Nanobody design against the gliding motility lipoprotein GldH

The target is GldH, a gliding motility lipoprotein from Bacteroidota, and the binder is a nanobody. All structures and binding outcomes here come from computation, and none has been measured.

Target sequence, possibly one domain of the protein: MRVAYSFILISFLLVSCEEEIGKLDLTQKKSGEISFDLEKHREVKIWTNIDVEYKEKPLFVFDFEFYKGKEFLLKGGTDPLVTTNNKDESVTTKDGITHWKFYGKLDGNFIPKTDGNYTFKVAFIKNNLPDLKINKAEVVFVK

Starting nanobody: QVQLQESGGGLVQPGGSLRLSCAASGTDSSLYAMGWYRQAPGKERELVASIFGRGRTSYAESVEGRFTISRDNVKNTLYLQMNSLKPEDTAMYYCRDYDHDSWGQGTQVTVSS

In silico complex, binder last:
Amino acid sequence: MRVAYSFILISFLLVSCEEEIGKLDLTQKKSGEISFDLEKHREVKIWTNIDVEYKEKPLFVFDFEFYKGKEFLLKGGTDPLVTTNNKDESVTTKDGITHWKFYGKLDGNFIPKTDGNYTFKVAFIKNNLPDLKINKAEVVFVK
Amino acid sequence: QVQLQESGGGLVQPGGSLRLSCAASGTDSSLYAMGWYRQAPGKERELVASIFGRGRTSYAESVEGRFTISRDNVKNTLYLQMNSLKPEDTAMYYCRDYDHDSWGQGTQVTVSS
């Protein structure tokens, strides 16, 4: 005699519609690049992680180049200090030094027109300021 | 390729105004991301204002409220309106097209009493 049955307790996980697919750490670098296999018509959103300390607010530019394989697709720039949907944001000021950190969505997106391998090159451009400290400057790719 | 030509610099008294122009030529392109830089004697070239594809603008704090970057897409011309000029604004001013990695040759702005 044996009644063998298995009850698998299936926990329904709430599946997020957004998935981080990669990140570039530009904290100590002037540029970087990253590649992904992407699907036709599946949007890629671009976020940034910023953690900075300053007396005078810096002026930043992330300058993007987009490729499929070796084919240049487009180039465009954005200000990583101007974002939407900011998360984990804090701004404090002590002794004239502002400490600002956040995770926010960059202006713009990318929608592949065909399946394939895509390369994103990013240059980090900034003015030079005394007392500017960049603790984190990252580009985060989300689909 | 894009060729950039600045103009509009000059000598002005403190508190005065100048309007810089940067004419773009050489290709059939809409300019998306551009900036103005300046270089004072003995200093490195520094970014002072940027304009992006959707018309969003960003400024260095030292010029915010006094300088305005703008673009005429019909004329393919970038502008920098500089008001309330100070001696520390004295510099050679350059425009840059980020999308083509192109620079102009510069125009001198001198603010002195």

The site on GldH spans several strands, including Leu59 to Val61, Asp63, Leu74 to Thr78 and Ile125, with loop residues such as Asp79, Val82 and Asp107. Numbering runs sequentially along each chain, without an antibody scheme. Each candidate is made from and compared with the template, the best design so far. The first template is the starting nanobody, which has no reliably modelled position on the target.

Candidate 1. What does S58K, in the binder's CDR2, do to binding? Prediction: binding is reduced. A small hydroxyl side chain gives way to a long, positive one. Neither version is placed reliably on GldH, so no contact explains the decline.

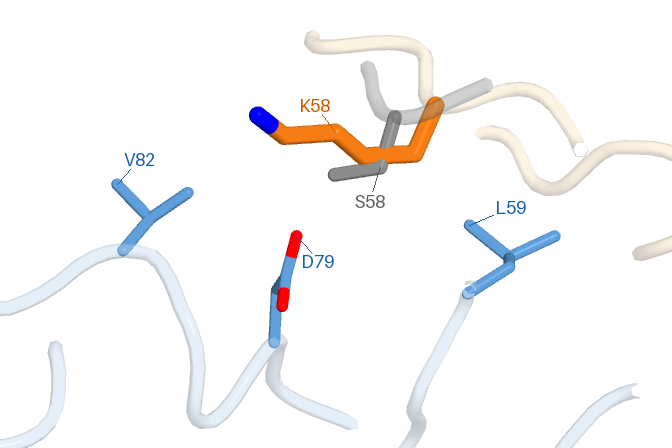
S58K near target Leu59, Asp79 and Val82, with the old side chain gray, the new one orange and target residues blue, as in all close-ups. Only one of the repeated predictions is pictured each time, with dashes for its possible hydrogen bonds; some don't hold up in repeat predictions, and the text doesn't count them.

Candidate 2. How does S58Y in CDR2 fare together with Y98F in CDR3? Prediction: this is expected to be a weaker binder. One position gains an aromatic ring and the other loses a hydroxyl. The complex remains uncertain, and neither change can be blamed alone.

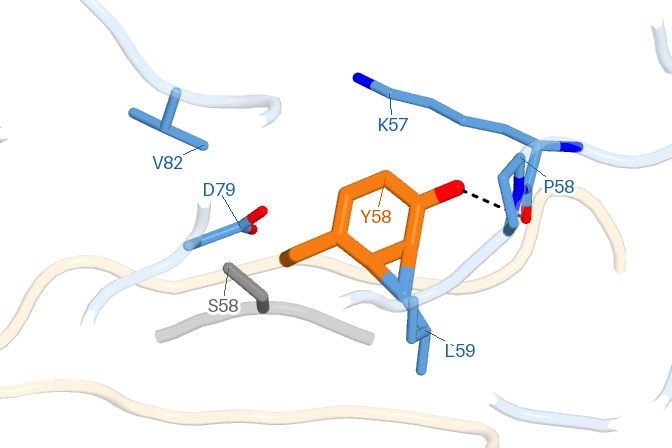
S58Y with target Lys57, Pro58, Leu59, Asp79 and Val82.

Candidate 3. What follows from pairing S50I and S58N, both in CDR2? Prediction: binding is reduced. Two serines become a branched hydrocarbon and a polar amide, but there is no trustworthy interface in which to judge their fit.

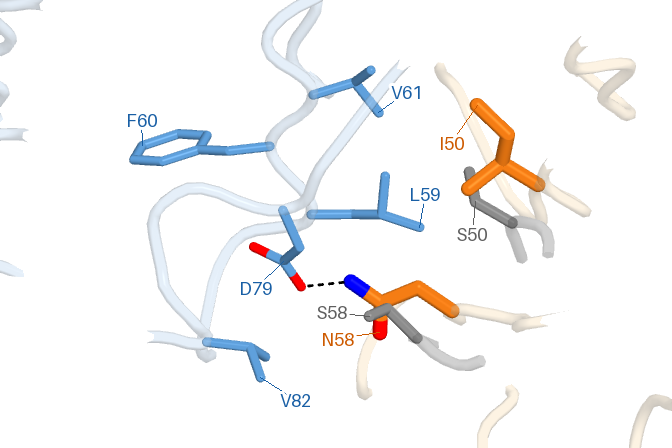
S50I and S58N with target Leu59, Phe60, Val61, Asp79 and Val82.

Candidate 4. How does CDR2 respond to F52V with S58M? Prediction: a weaker binder is expected. The pair removes a ring at 52 and adds a flexible nonpolar chain at 58. The nanobody's placement stays unresolved, and so does the cause.

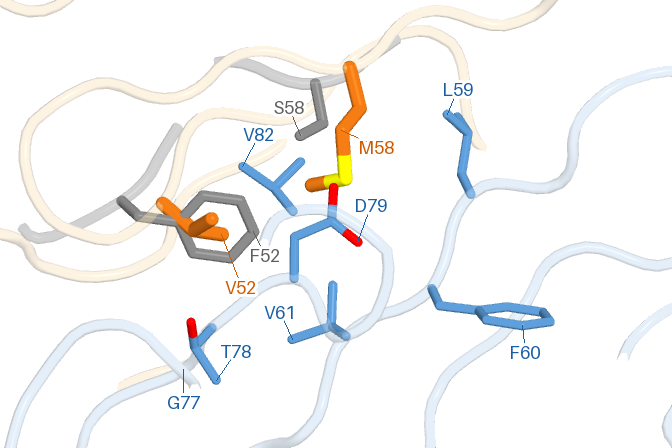
F52V and S58M with target Leu59 to Val61 and Gly77 to Asp79.

Candidate 5. What is the effect of F52M in CDR2 plus D101L in CDR3? Prediction: binding is reduced. Methionine keeps position 52 nonpolar without a ring, while leucine removes a negative charge. Again, no dependable contacts emerge.

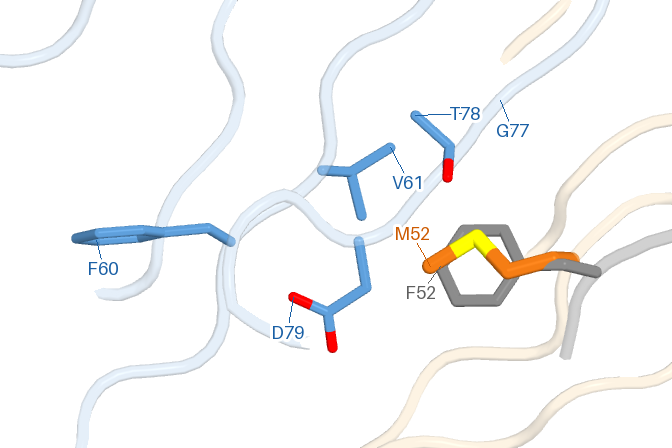
F52M with target Phe60, Val61 and Gly77 to Asp79.

Candidate 6. What happens with S58E alone? Prediction: the candidate is expected to bind more weakly. A negative charge here lowers predicted binding just as lysine's positive one does, which suggests that charge at 58 is not what the template lacks. The binding mode is still unclear.

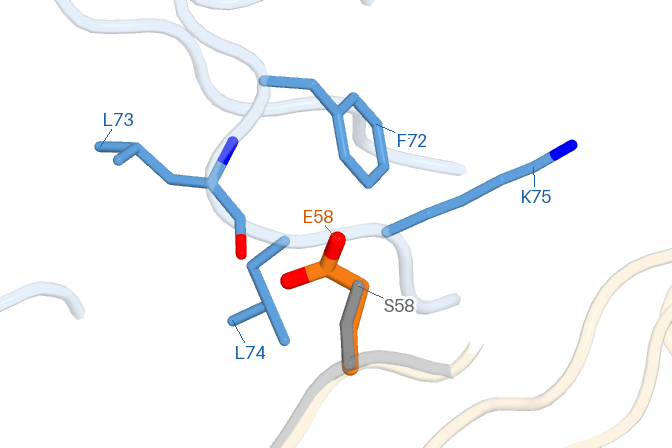
S58E, with the old binder laid onto the new pose, near target Phe72 to Lys75.

Candidate 7. Where does combining R54F and S58R leave binding? Prediction: it is reduced. CDR2 keeps its net charge, with an arginine lost at one position and gained at another, and acquires a ring. The model cannot settle on an interface that would explain the result.

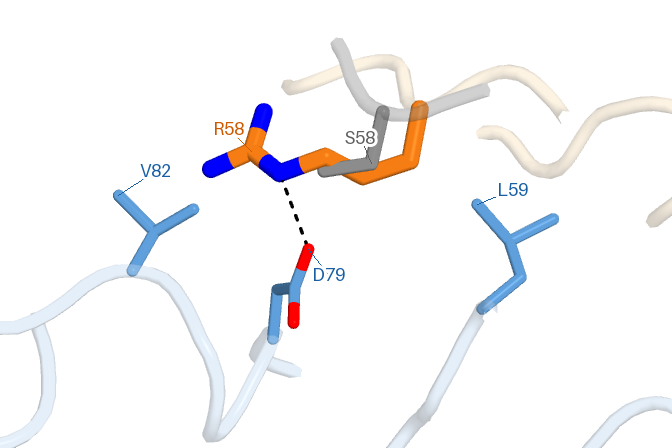
S58R with target Leu59, Asp79 and Val82.

Candidate 8. How does R54H in CDR2 perform alongside R96W in CDR3? Prediction: this should be a weaker binder. Two positive side chains become largely neutral rings. With the docking still doubtful, the loss cannot be traced to either.

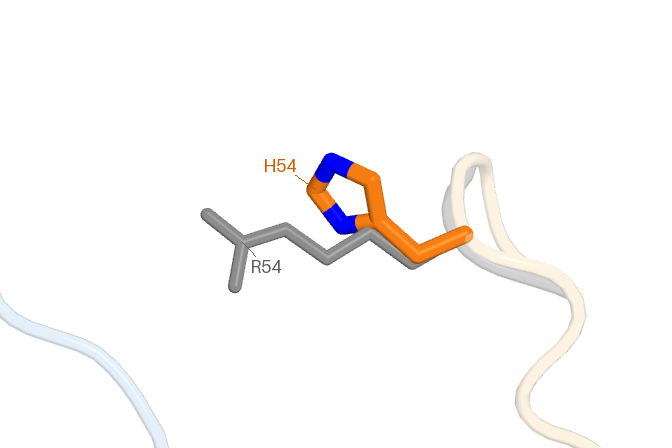
R54H, with the old binder laid onto the new pose and no target residue close enough to draw.

Candidate 9. What comes of S58H in CDR2 with D99Y in CDR3? Prediction: binding is reduced. Both positions gain rings and CDR3 loses an acid, yet no credible complex appears. The starting nanobody remains the template.

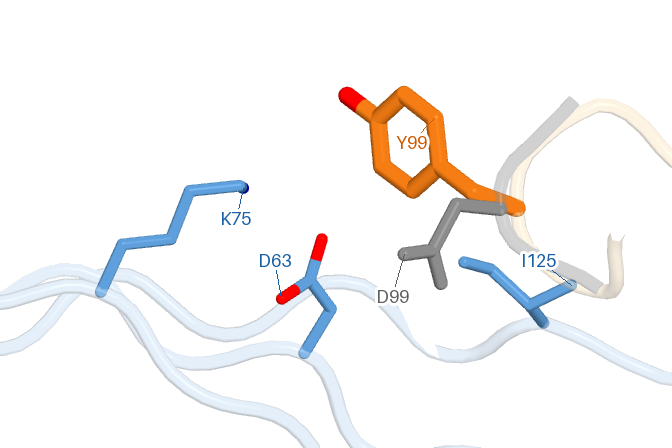
D99Y, with the old binder laid onto the new pose, near target Asp63, Lys75 and Ile125.

Candidate 10. What does D101E in CDR3 do? Prediction: binding is greatly improved. The side chain keeps its charge and grows by one methylene, and the nanobody now takes a defined position on GldH. Glu101 itself makes no consistent contact with the target, so contacts do not explain the gain. An indirect effect on the shape of CDR3 is possible. D101E joins the template.

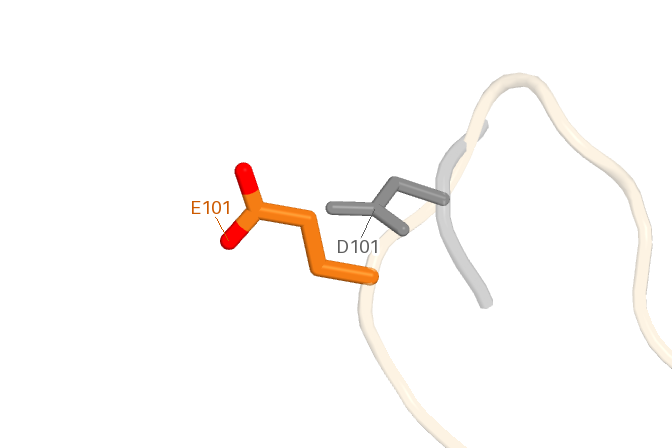
D101E, with the old binder laid onto the new pose and no target residue close enough to draw.

Candidate 11. How does D99G in CDR3 affect binding? Prediction: a stronger binder is expected. Binder Asp99 rests against target Lys75 and forms a salt bridge with it, but also lies close to the negative target Asp63. Glycine only grazes Lys75, giving up both the attraction and the repulsion. Relief from the like charge may outweigh the lost bridge, and glycine's backbone freedom may also help. D99G is carried forward.

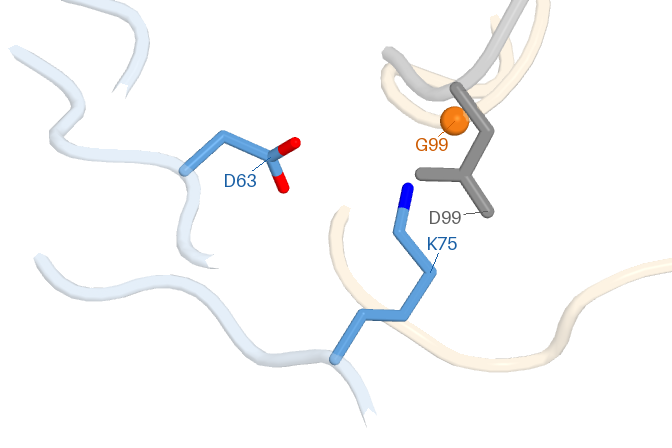
D99G with target Asp63 and Lys75.

Candidate 12. What is the result of Y32L in CDR1? Prediction: binding is reduced. Tyrosine and leucine both lie against target Lys75, so the partner is the same. A flat ring may cover the lysine's hydrocarbon stem better and interact more favorably with its charge.

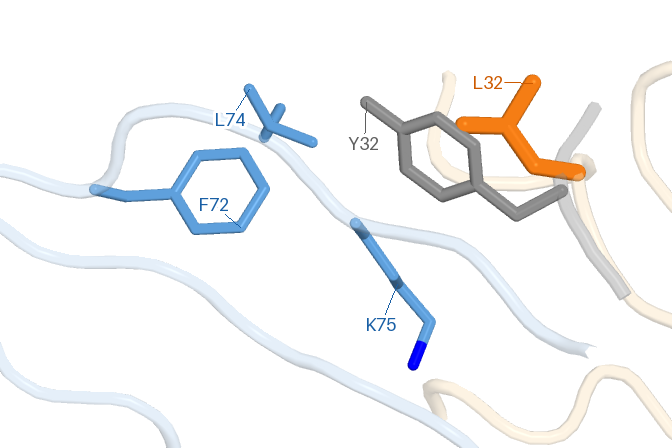
Y32L with target Phe72, Leu74 and Lys75.

Candidate 13. How do Y32W in CDR1 and S50T in CDR2 fare together? Prediction: this is expected to be a much weaker binder. Trp32 keeps the contact with target Lys75 and reaches Phe72 and Leu74 as well. Thr50 presses on target Val61, where serine only brushes Leu59 and Val61. Elsewhere, binder Arg56 gains contact with target Val82, while binder Ser58 loses its packing against target Asp79. The added bulk may shift the nanobody unfavorably, though the two changes cannot be separated.

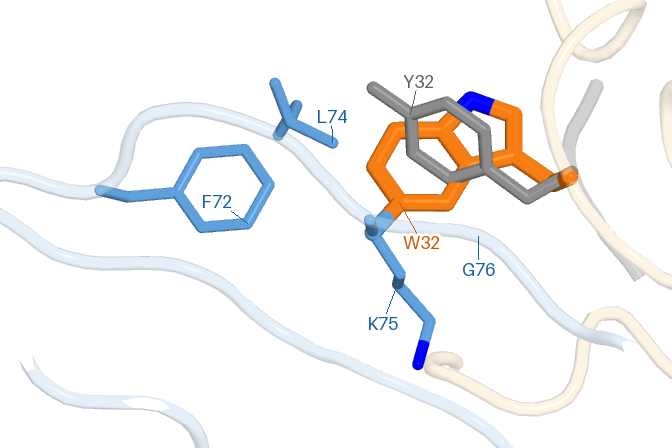
Y32W with target Phe72, Leu74, Lys75 and Gly76.

Candidate 14. What does G99W in CDR3 bring? Prediction: binding is reduced. Where glycine scarcely meets target Lys75, tryptophan hydrogen bonds to target Asp63 and lies against Asp63, Glu65, Lys75 and Lys121 to Ala123. These extra contacts do not account for the decline. Covering charged groups with a large ring, or restricting the loop, may cost more than it returns. Gly99 stays.

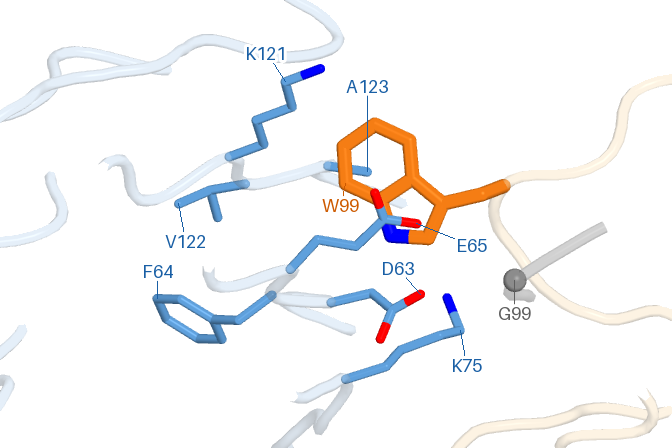
G99W with target Asp63 to Glu65, Lys75 and Lys121 to Ala123.

Candidate 15. How does F52I in CDR2 compare with the template? Prediction: binding is sharply reduced. Binder Phe52 lies across target Val61, Gly77, Thr78 and Asp79, and with isoleucine the complex is no longer reliably modelled. Glycine leaves a strand's backbone exposed, a surface that probably suits a flat ring better than a branched chain. The valine and methionine candidates fit this reading, though each carries a second change.

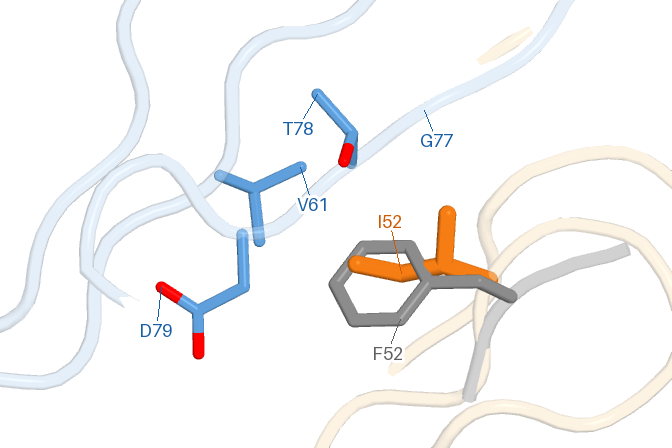
F52I with target Val61, Gly77, Thr78 and Asp79.

Candidate 16. What happens with Y98E in CDR3? Prediction: a far weaker binder is expected. Binder Tyr98 sits against target Val61, Asp63 and Ile125, whereas the glutamate version has no well-defined placement. Losing the ring probably uncovers the two nonpolar residues, and the new acid could repel Asp63.

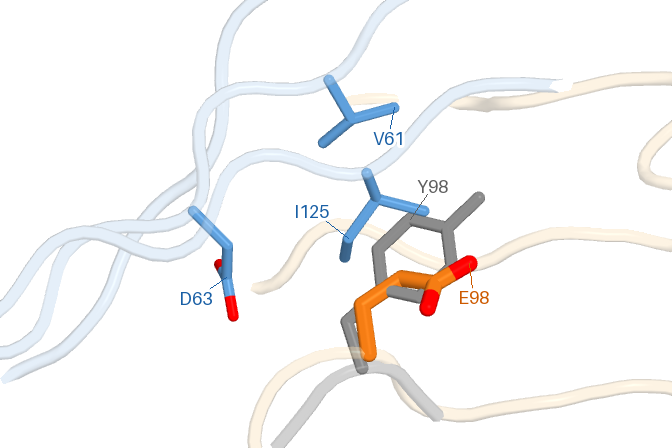
Y98E with target Val61, Asp63 and Ile125.

Candidate 17. What effect does S50H in CDR2 have? Prediction: binding is greatly reduced. Binder Ser50 makes only light contact with target Leu59 and Val61, and histidine leaves the whole docking uncertain. There may be little room here. The isoleucine and threonine candidates agree with that inference, although neither isolates position 50.

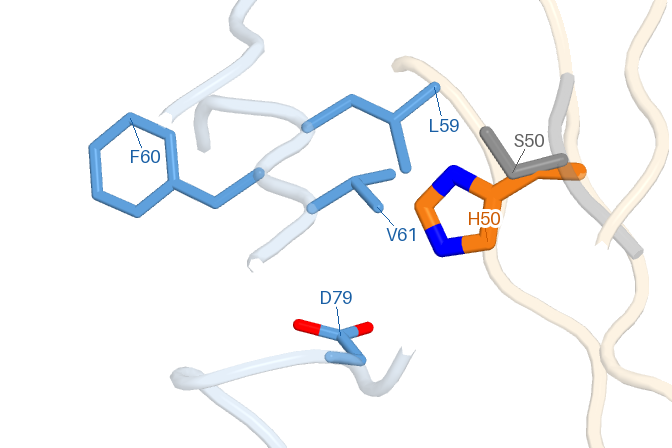
S50H with target Leu59, Phe60, Val61 and Asp79.

Candidate 18. How does L31T in CDR1 fare with Y98F in CDR3? Prediction: binding is improved. Leu31 has no lasting target contact, while Thr31 hydrogen bonds to the backbone of target Lys75. Phe98 keeps tyrosine's contacts with target Val61, Asp63 and Ile125 and adds a backbone hydrogen bond to Lys75. Binder Ala33 now meets target Gly77 and binder Asp97 forms a salt bridge with Lys75, though binder Ser58 no longer packs against target Asp79. A closer fit around Lys75 may explain the gain, but neither change earns the credit alone. Y98F also appears in candidate 2, with a different partner and template, where predicted binding falls. Both changes are kept.

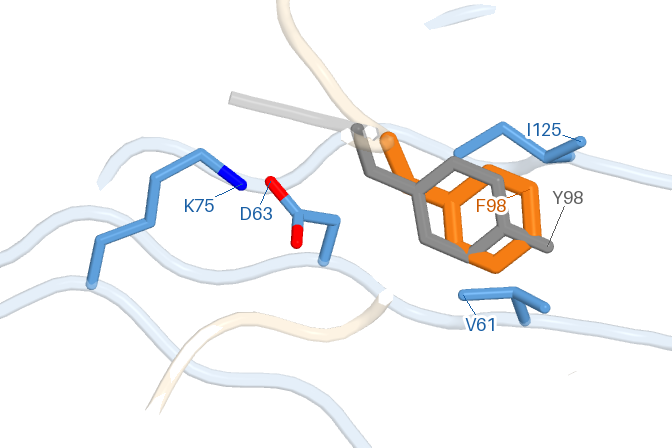
Y98F with target Val61, Asp63, Lys75 and Ile125.

Candidate 18 is the best design overall, carrying L31T, Y98F, D99G and D101E. Its interface is modelled with confidence, and it is expected to be a much stronger binder than the starting nanobody.

Final sequence: QVQLQESGGGLVQPGGSLRLSCAASGTDSSTYAMGWYRQAPGKERELVASIFGRGRTSYAESVEGRFTISRDNVKNTLYLQMNSLKPEDTAMYYCRDFGHESWGQGTQVTVSS

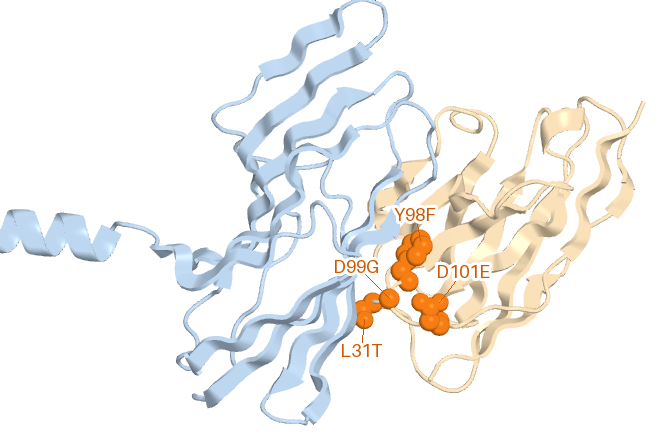
The whole final complex, with the target pale blue, the binder pale orange and side chains that differ from the start as orange spheres.

Against this site, the predictions favor aromatic rings at binder positions 52 and 98, on either side of a shared contact with target Val61. Phe52 extends over target Gly77 to Asp79, and Phe98 reaches Asp63 and Ile125. Target Lys75 is the other focus, met by the ring of binder Tyr32, a salt bridge from Asp97 and hydrogen bonds from Thr31 and Phe98.

Further contacts complete the modelled interface, though none is tested alone in this pose. Binder Arg54 and Arg56 form salt bridges with target Asp107, and binder Ser58 hydrogen bonds to target Asp79. In the framework, Leu47 rests on target Leu59 and Asn127, and Glu44 hydrogen bonds to target Asn128. Binder Glu61 remains close to the like-charged target Glu56.

The predictions also favor small residues at binder positions 50 and 99, and glutamate at 101 despite its lack of steady contact. They disfavor acids at 98 or 99 near target Asp63, loss of the rings at 32, 52 or 98, and bulk at 50 or 99. Touching more target residues does not by itself improve predicted binding.